Substitutions in a nanobody directed at a Thermoactinomyces antitoxin

A surface that mixes charged and nonpolar groups poses a double problem, since a binder must cover the hydrophobic side chains while giving polar groups partners in place of the water they lose. The site studied here, on the antitoxin of a RelE/RelB toxin-antitoxin system from Thermoactinomyces, was of this kind. Its helical part presented acidic, aliphatic and aromatic side chains, and an adjoining loop offered backbone groups and an arginine.

Target sequence: MQALLATEVRRNWSSVFDSVVRQKPQPIRKNRDHAWLINDQQLKDVLSRYRFTLKYEVDETGAYCGYLEEIDIVCDAPNLKELKKEVACDLIEYAKEYMEDFQLYYVAPNRKKHFPYVLHVLNQNNIQEVAALLDAEMEGA

Starting nanobody (VHH) sequence: QVQLQESGGGLVQAGGSLRLSCAASGNISSNYNTGWYRQAPGKEREFVAAIFKRLGPDYADSVKGRFTISRDNAKNTVYLQMNSLKPEDTAVYYCASGRMRYWGQGTQVTVSS

This is the structural model for those sequences.
């Protein structure tokens, strides 16, 4: 697929945007630099496998204590439903922090790996959709 | 606004150690991520180590096991302990908060063979 020049995209923005939304992704170039335009649904399809494994246990007080395998998030809650909600909230906060300080996260080797997960979280419309990315597993199961 | 000042560089023989300091004023480093970068003459600036607000430290592969980043919240200071230094570690070392776009003068580290 041939990239459009940045000047062509600027000149024809409305038609380029409409084609990306309704049809297919579009690569763009400016000198040596390359970028892509992609619509939200196609991005969700690309990112669909970036789900989270929520490992949890119930302690002696009845508290649900959980952590994610993919990103360093640990939470406690009174039940599984609330645990998923708290984890989803923390994921959204982390994803926002990641994008606010993107250059540092993306160059650090163990944080660069978080990027597709972070982008997938940010591409969700609400906390319930983020919580739906969590596959909960009780420890010892 | 956070202001960061590097110190602790110097000349050291290969195999030696140095400890770099990144002192913060204003809103302290405990509220922000802090990274160490280095730039050797004729080379591009490269990532060395980072300590994150909510996460543990991370390191470039070339320094892993030899360098340790740490934080002293009481002194608003992030440290880079550099052990088993090699001549290829020679560079100007910079610290930066993740939100800072500008680099200071840095601190020179020179490792002689």
């Amino acid at each position: 697929m041939q990239a459009l020049l940045a000047t062509e995209v600027r000149r024809n923005w409305s038609s380029v945007f409409d084609s990306v939304v309704r049809q297919k992704p579009q690569p763009i170039r400016k000198n040596r630099d390359h970028a892509w335009l992609i619509n939200d649904q196609q991005l969700k399809d690309v990112l669909s496998r970036y789900r989270f494994t929520l490992k949890y246990e119930v302690d002696e007080t009845g508290a649900y204590c959980g952590y994610l395998e993919e990103i360093d998030i640990v939470c406690d809650a009174p039940n599984l439903k609330e645990l998923k909600k708290e984890v989803a909230c923390d994921l959204i906060e982390y994803a926002k922090e990641y994008m606010e300080d993107f250059q540092l996260y993306y160059v650090a080797p163990n944080r660069k790996k978080h990027f597709p997960y972070v982008l997938h979280v940010l591409n969700q419309n609400n906390i319930q959709e983020v919580a739906a990315l969590l596959d909960a597993e009780m420890e010892g199961a | 606004q956070v202001q960061l000042q590097e110190s602790g560089g110097g000349l050291v023989q290969a195999g030696g150690s140095l400890r770099l300091s990144c002192a913060a004023s204003g809103n302290i480093s405990s509220n922000y991520n802090t990274g160490w970068y280095r730039q050797a003459p004729g080379k591009e600036r490269e990532f060395v180590a980072a300590i994150f607000k909510r996460l543990g430290p991370d390191y470039a592969d070339s320094v892993k096991g030899r360098f340790t980043i740490s934080r002293d919240n009481a002194k608003n200071t992030v440290y880079l302990q550099m052990n088993s230094l090699k001549p290829e570690d020679t560079a100007v070392y910079y610290c930066a908060s993740g939100r800072m776009r500008y680099w200071g003068q840095g601190t020179q580290v020179t490792v002689s063979s």

All structures and binding effects described here were computed predictions, and none was measured. Residues are numbered sequentially along each chain, without an antibody numbering scheme. Every substitution was made in the binder, and each variant was built on and compared with the parent sequence, meaning the best design at that point.

1. The first variant combined G35R in CDR1 with R99N in CDR3. Binder G35 had only grazed target L104, while binder R99 formed a salt bridge with target E100. Following these substitutions, the nanobody was predicted to bind more weakly, and the parent was kept. No reliable bound structure emerged. Crowding by the new arginine or loss of the salt bridge could have been responsible, but the two effects were not separated.

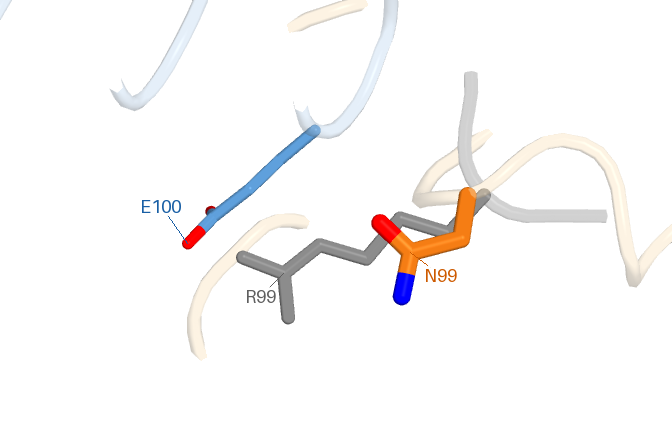
Binder R99N near target E100, with the variant overlaid on the earlier pose, the old side chain in gray, the new one in orange and the target in blue. Here and below, any dashes link polar atoms that lie close in one sampled model; a bond that most other predictions lack is treated as absent in the text.

2. D58F replaced a CDR2 aspartate that lay against target A108 and N110 and hydrogen-bonded to the N110 side chain and the backbone of N110 and R111. Computationally, this variant bound less favorably than the parent sequence and was set aside. Its position on the target was uncertain. A phenyl ring cannot reproduce the hydrogen bonds of a carboxylate, which probably weakened the hold on the target loop.

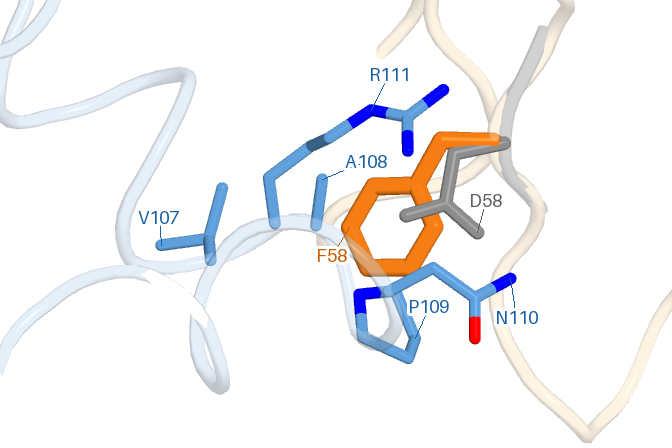
Binder D58F overlaid on the earlier pose, beside target V107, A108, P109, N110 and R111.

3. L55A shortened a CDR2 leucine that rested against target D72, Y94 and R111. Next to the parent sequence, the variant bound worse in the model and was dropped. It could not be placed with confidence. Alanine presumably gave up the leucine's packing without offering anything in return.

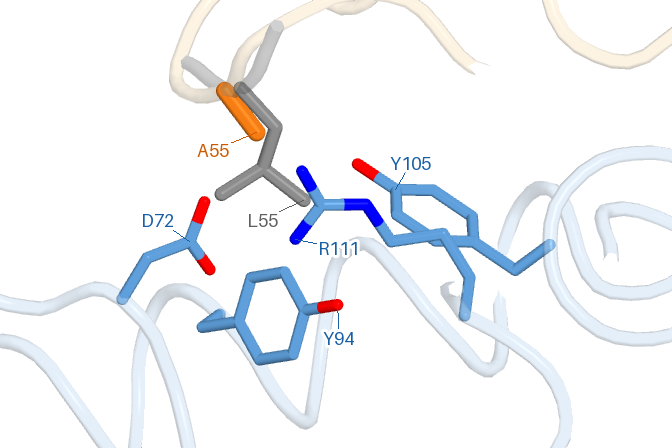
Binder L55A with target D72, Y94, Y105 and R111.

4. I28T in CDR1 was paired with G56E in CDR2. Binder I28 had no persistent target contact, whereas binder G56 made a backbone hydrogen bond with target R111. The pair was predicted to reduce affinity relative to the parent sequence, which was retained. The new contacts could not be established. Glutamate may have distorted a turn suited to glycine, although an effect of I28T could not be excluded.

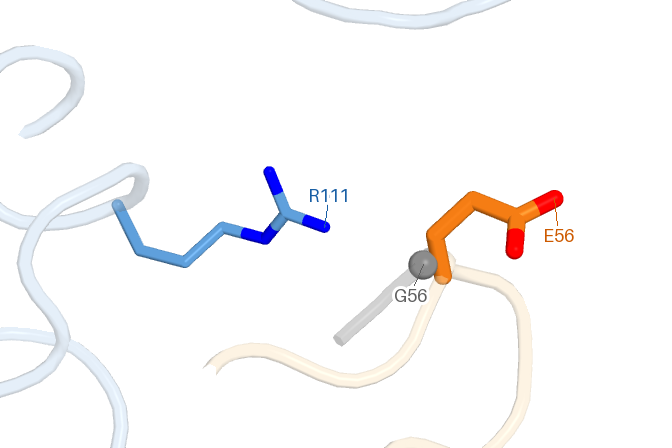
Binder G56E beside target R111.

5. D58E added a methylene group to the aspartate that hydrogen-bonded to target N110 and R111. Given this substitution, the variant was expected to fall short of the parent sequence in binding, and it was not kept. No dependable arrangement of the complex was found. Because the charge was conserved, the result suggested that the exact reach of the carboxylate mattered.

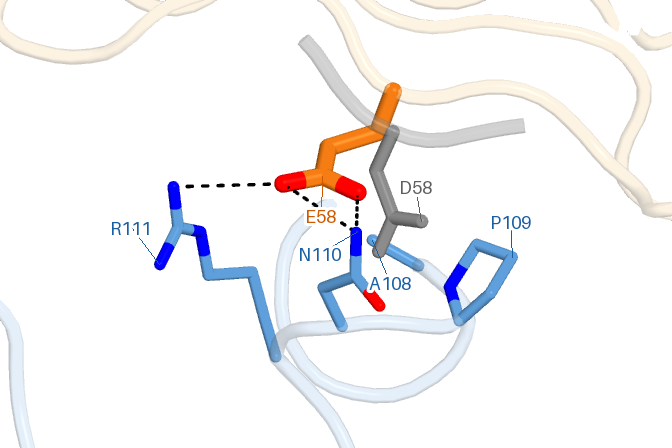
Binder D58E with target A108, P109, N110 and R111.

6. D58T exchanged the same aspartate, the partner of target A108, N110 and R111, for a small, branched alcohol. On the predictions, it counted as a loss for binding, and the parent stood. The binding geometry was again unresolved. A hydroxyl group apparently could not replace the carboxylate, so all three replacements pointed to a need for both the length and the chemistry of aspartate.

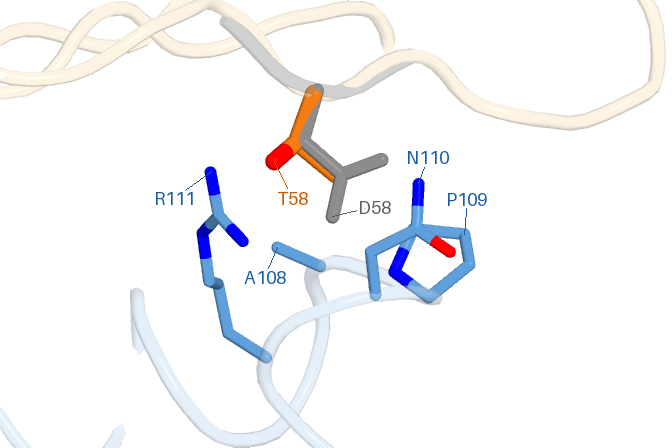
Binder D58T overlaid on the earlier pose, near target A108, P109, N110 and R111.

7. L55M put a flexible thioether in place of the leucine that met target D72, Y94 and R111. Following this substitution, the nanobody was predicted to bind about as strongly as before, and the parent was left unchanged. Methionine lay against the same target residues, probably because it resembles leucine in size and hydrophobicity.

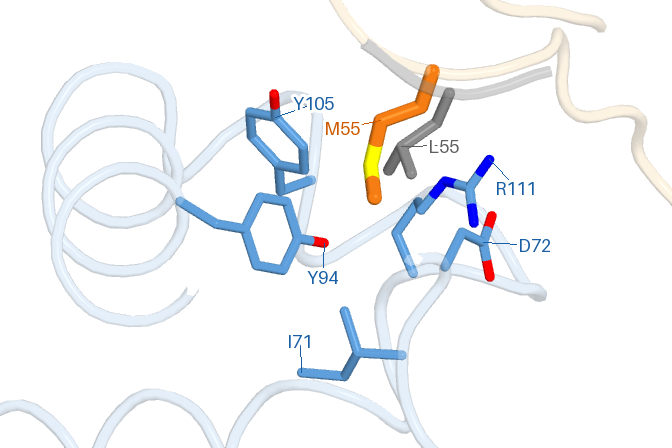
Binder L55M among target I71, D72, Y94, Y105 and R111.

8. F52Q in CDR2 was combined with G98F in CDR3. The ring of binder F52 had nestled against target L104, Y105, A108 and R111, while binder G98 only brushed target D101. Computationally, the variant bound unfavorably compared with the parent sequence and was discarded. It yielded no trustworthy complex. Glutamine may have covered the largely nonpolar patch poorly, or the added phenylalanine may have crowded CDR3.

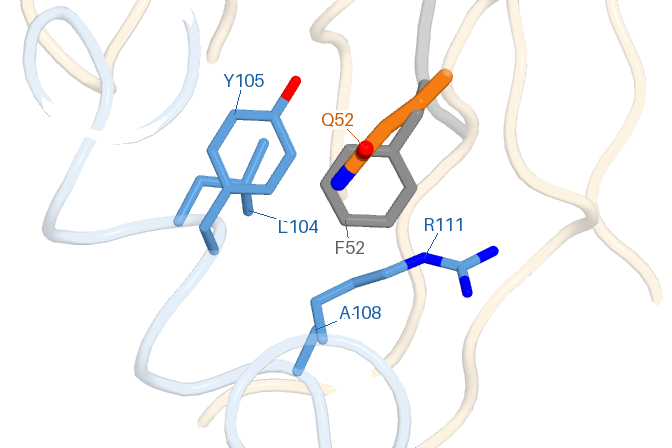
Binder F52Q overlaid on the earlier pose, with target L104, Y105, A108 and R111.

9. N31A removed the amide of a CDR1 residue that had no lasting contact with the target. Next to the parent sequence, the variant was predicted to bind better, and it became the new parent. Alanine made no lasting contact either, so the contacts did not explain the gain.

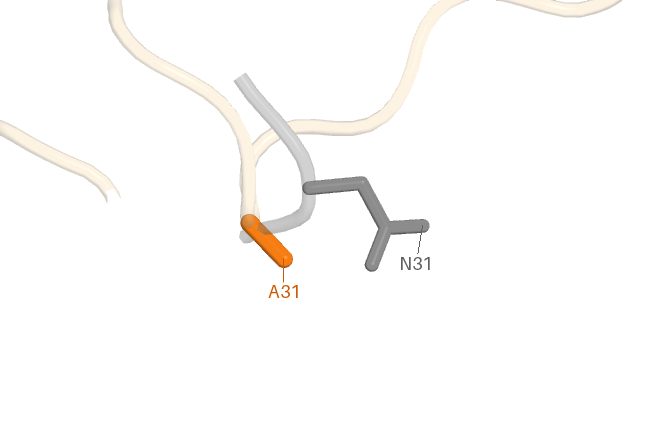
Binder N31A, with no target residue near enough to be drawn.

10. F52I was introduced with M100T in CDR3. Binder F52 had covered target L104, Y105, A108 and R111, and binder M100 leaned on target Q103. The pair was predicted to reduce affinity greatly compared with the parent sequence, and neither was carried forward. The variant could not be reliably positioned. As both variants lacking binder F52 fared poorly, its broad ring may have been hard to replace, but each also carried a second substitution.

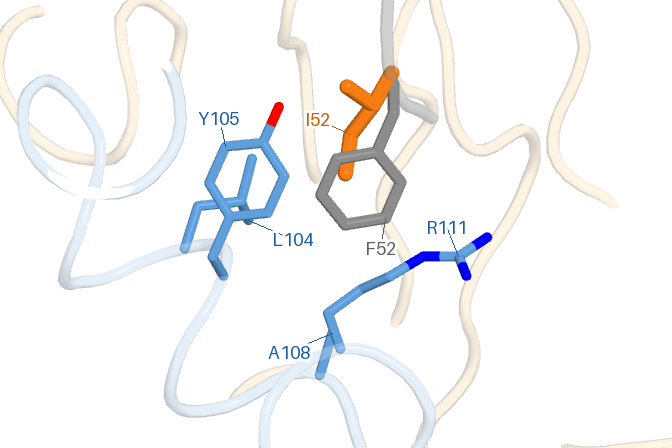
Binder F52I overlaid on the earlier pose, with target L104, Y105, A108 and R111.

11. L55N placed a polar amide where leucine touched target D72, Y94 and R111. Given this change, the variant was expected to bind less well than the parent sequence, which remained in place. Its contacts were not determined with confidence. Asparagine, like alanine, probably sacrificed nonpolar packing without compensation.

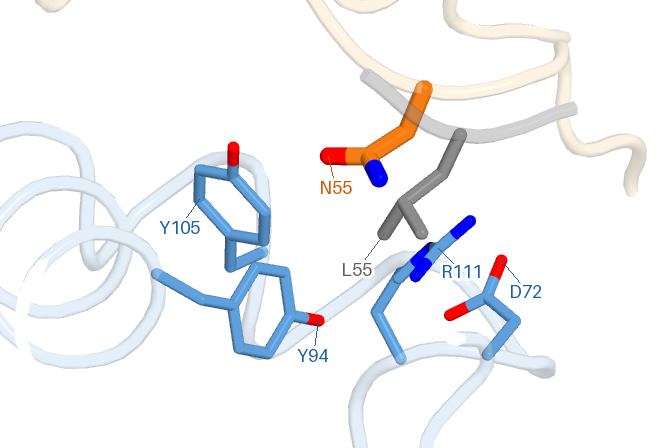
Binder L55N near target D72, Y94, Y105 and R111.

12. L55G and R99T together removed the leucine that lay against target D72, Y94 and R111 and the arginine that contacted target D101 and formed a salt bridge with target E100. Following these substitutions, the nanobody was predicted to bind more strongly, and both entered the parent sequence. The glycine only grazed target R111, and the threonine scarcely reached target E100 and D101. Elsewhere, binder R54 gained a backbone hydrogen bond with target R111 and binder D58 came against target P109, while binder N33 lost its packing with target L104 and Y105. Glycine permits backbone angles unfavorable to other residues, so it may have let CDR2 settle in a way that alanine and asparagine could not. This variant alone could not assign the gain to either substitution.

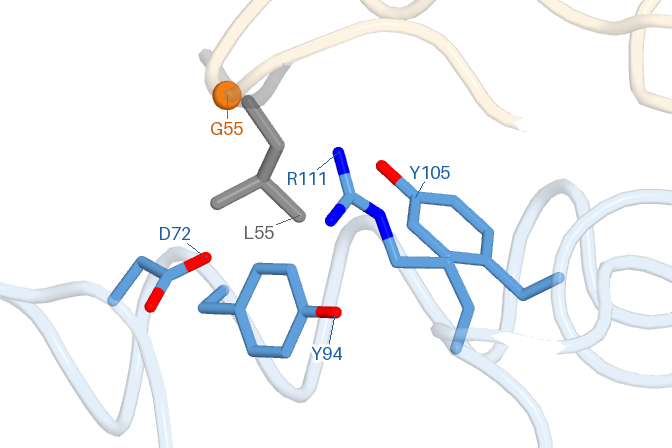
Binder L55G with target D72, Y94, Y105 and R111.

13. T34M in CDR1 was paired with M100L in CDR3. Binder T34 had made marginal contact with target L104, and binder M100 rested on target Q103. Computationally, the variant bound more favorably than the parent sequence and replaced it. Both new residues kept their predecessors' contacts, while packing returned between binder N33 and target Y105 and between binder F47 and target L104. The benefit may therefore have come through neighboring residues, though neither substitution was tested alone.

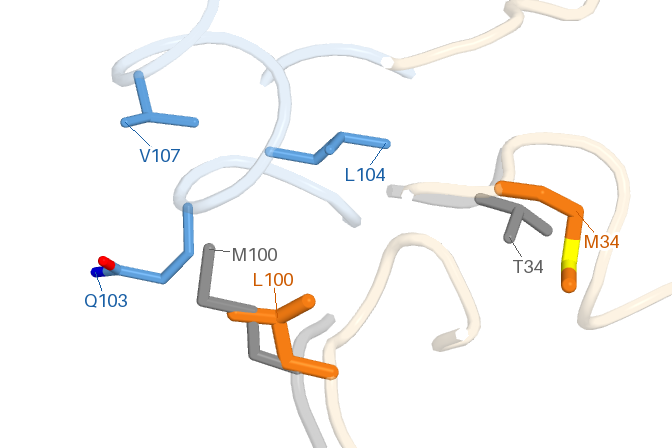
Binder M100L and T34M with target Q103, L104 and V107.

14. S30V put a branched, nonpolar side chain in place of a CDR1 serine that had no consistent target contact. Next to the parent sequence, this variant bound better in the model and was adopted. Valine also lacked consistent contact, leaving the gain unexplained by the interface, although an effect on the shape of CDR1 was possible.

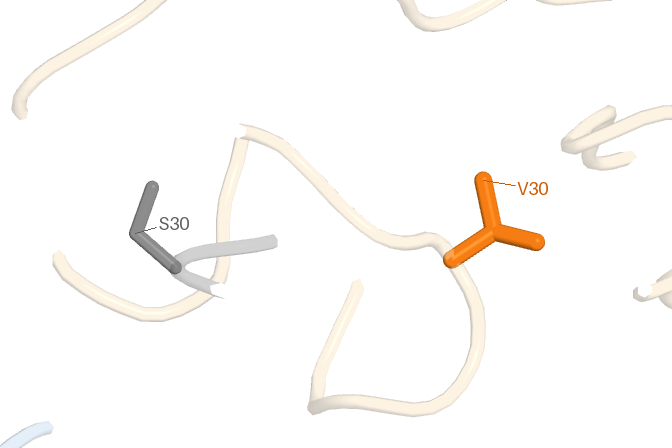
Binder S30V, with the earlier binder overlaid on the variant's pose and no target residue close enough to be drawn.

15. M34Y introduced an aromatic ring where methionine lightly touched target L104. The substitution was predicted to lower affinity relative to the parent sequence, so methionine stayed. Tyrosine touched target L104 just as lightly, and the contacts offered no explanation. Its rigid bulk may have fitted less well within the nanobody itself.

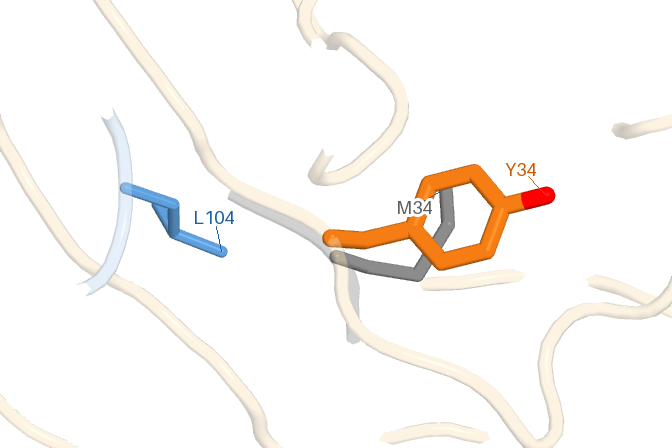
Binder M34Y beside target L104.

16. G55L returned leucine to the position where glycine only brushed target R111. Given this reversion, the variant was expected to fall short of the parent sequence in binding, and glycine was retained. Leucine recovered its packing against target D72, Y94 and R111, but binder R54 and D58 both lost backbone-mediated hydrogen bonds with target R111. This comparison isolated the benefit of glycine in the later sequence and suggested that those bonds outweighed the leucine's packing.

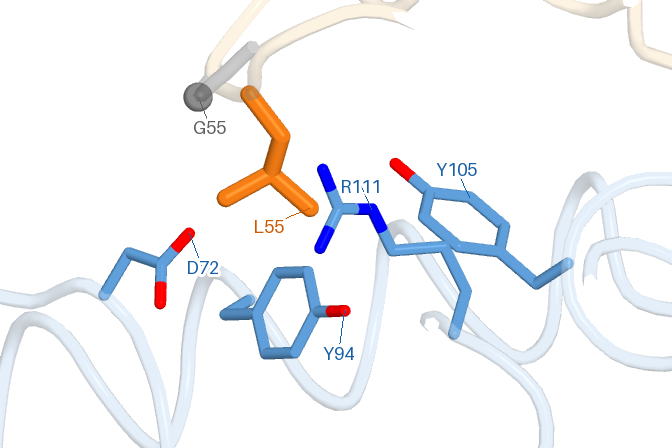
Binder G55L with target D72, Y94, Y105 and R111.

The best design overall was variant 14, which carried S30V, N31A, T34M, L55G, R99T and M100L. It was predicted to bind far better than the starting nanobody, although confidence in its modelled interface was moderate.

Final sequence: QVQLQESGGGLVQAGGSLRLSCAASGNISVAYNMGWYRQAPGKEREFVAAIFKRGGPDYADSVKGRFTISRDNAKNTVYLQMNSLKPEDTAVYYCASGTLRYWGQGTQVTVSS

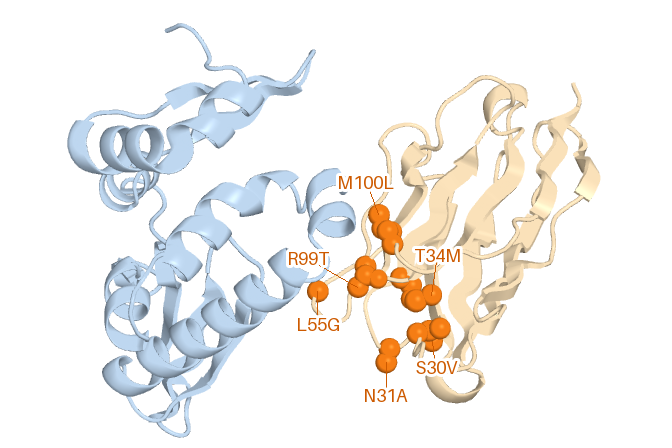
The whole final complex, with the target in pale blue, the binder in pale orange and the side chains that differ from the start as orange spheres.

Taken together, the predictions favored an interface carried largely by CDR2. Binder R54, G56 and D58 hydrogen-bonded to the target loop at N110 and R111. Aspartate was preferred at binder position 58, and glycine at position 55 appeared to support this network. Along the target's acidic helix, the cationic binder residues K53 and R54 paired with target E97, and the arginine also reached target E93. Binder F52, assisted by Y37, F47 and A50, supplied aromatic and nonpolar cover for the patch around target L104, while binder N33 hydrogen-bonded to target D101 and Y105. Several of these binder residues were never varied, so their roles rested on the modelled structure alone.

At the margins, the predictions favored valine and alanine at binder positions 30 and 31, and methionine at 34 together with leucine at 100. The salt bridge to target E100 was dispensable, at least alongside L55G. The predictions argued against phenylalanine, glutamate or threonine at binder position 58, alanine or asparagine at 55, and tyrosine at 34. More tentatively, since the substitutions came in pairs, they discouraged removing the ring of binder F52 or placing large side chains at binder G35, G56 and G98.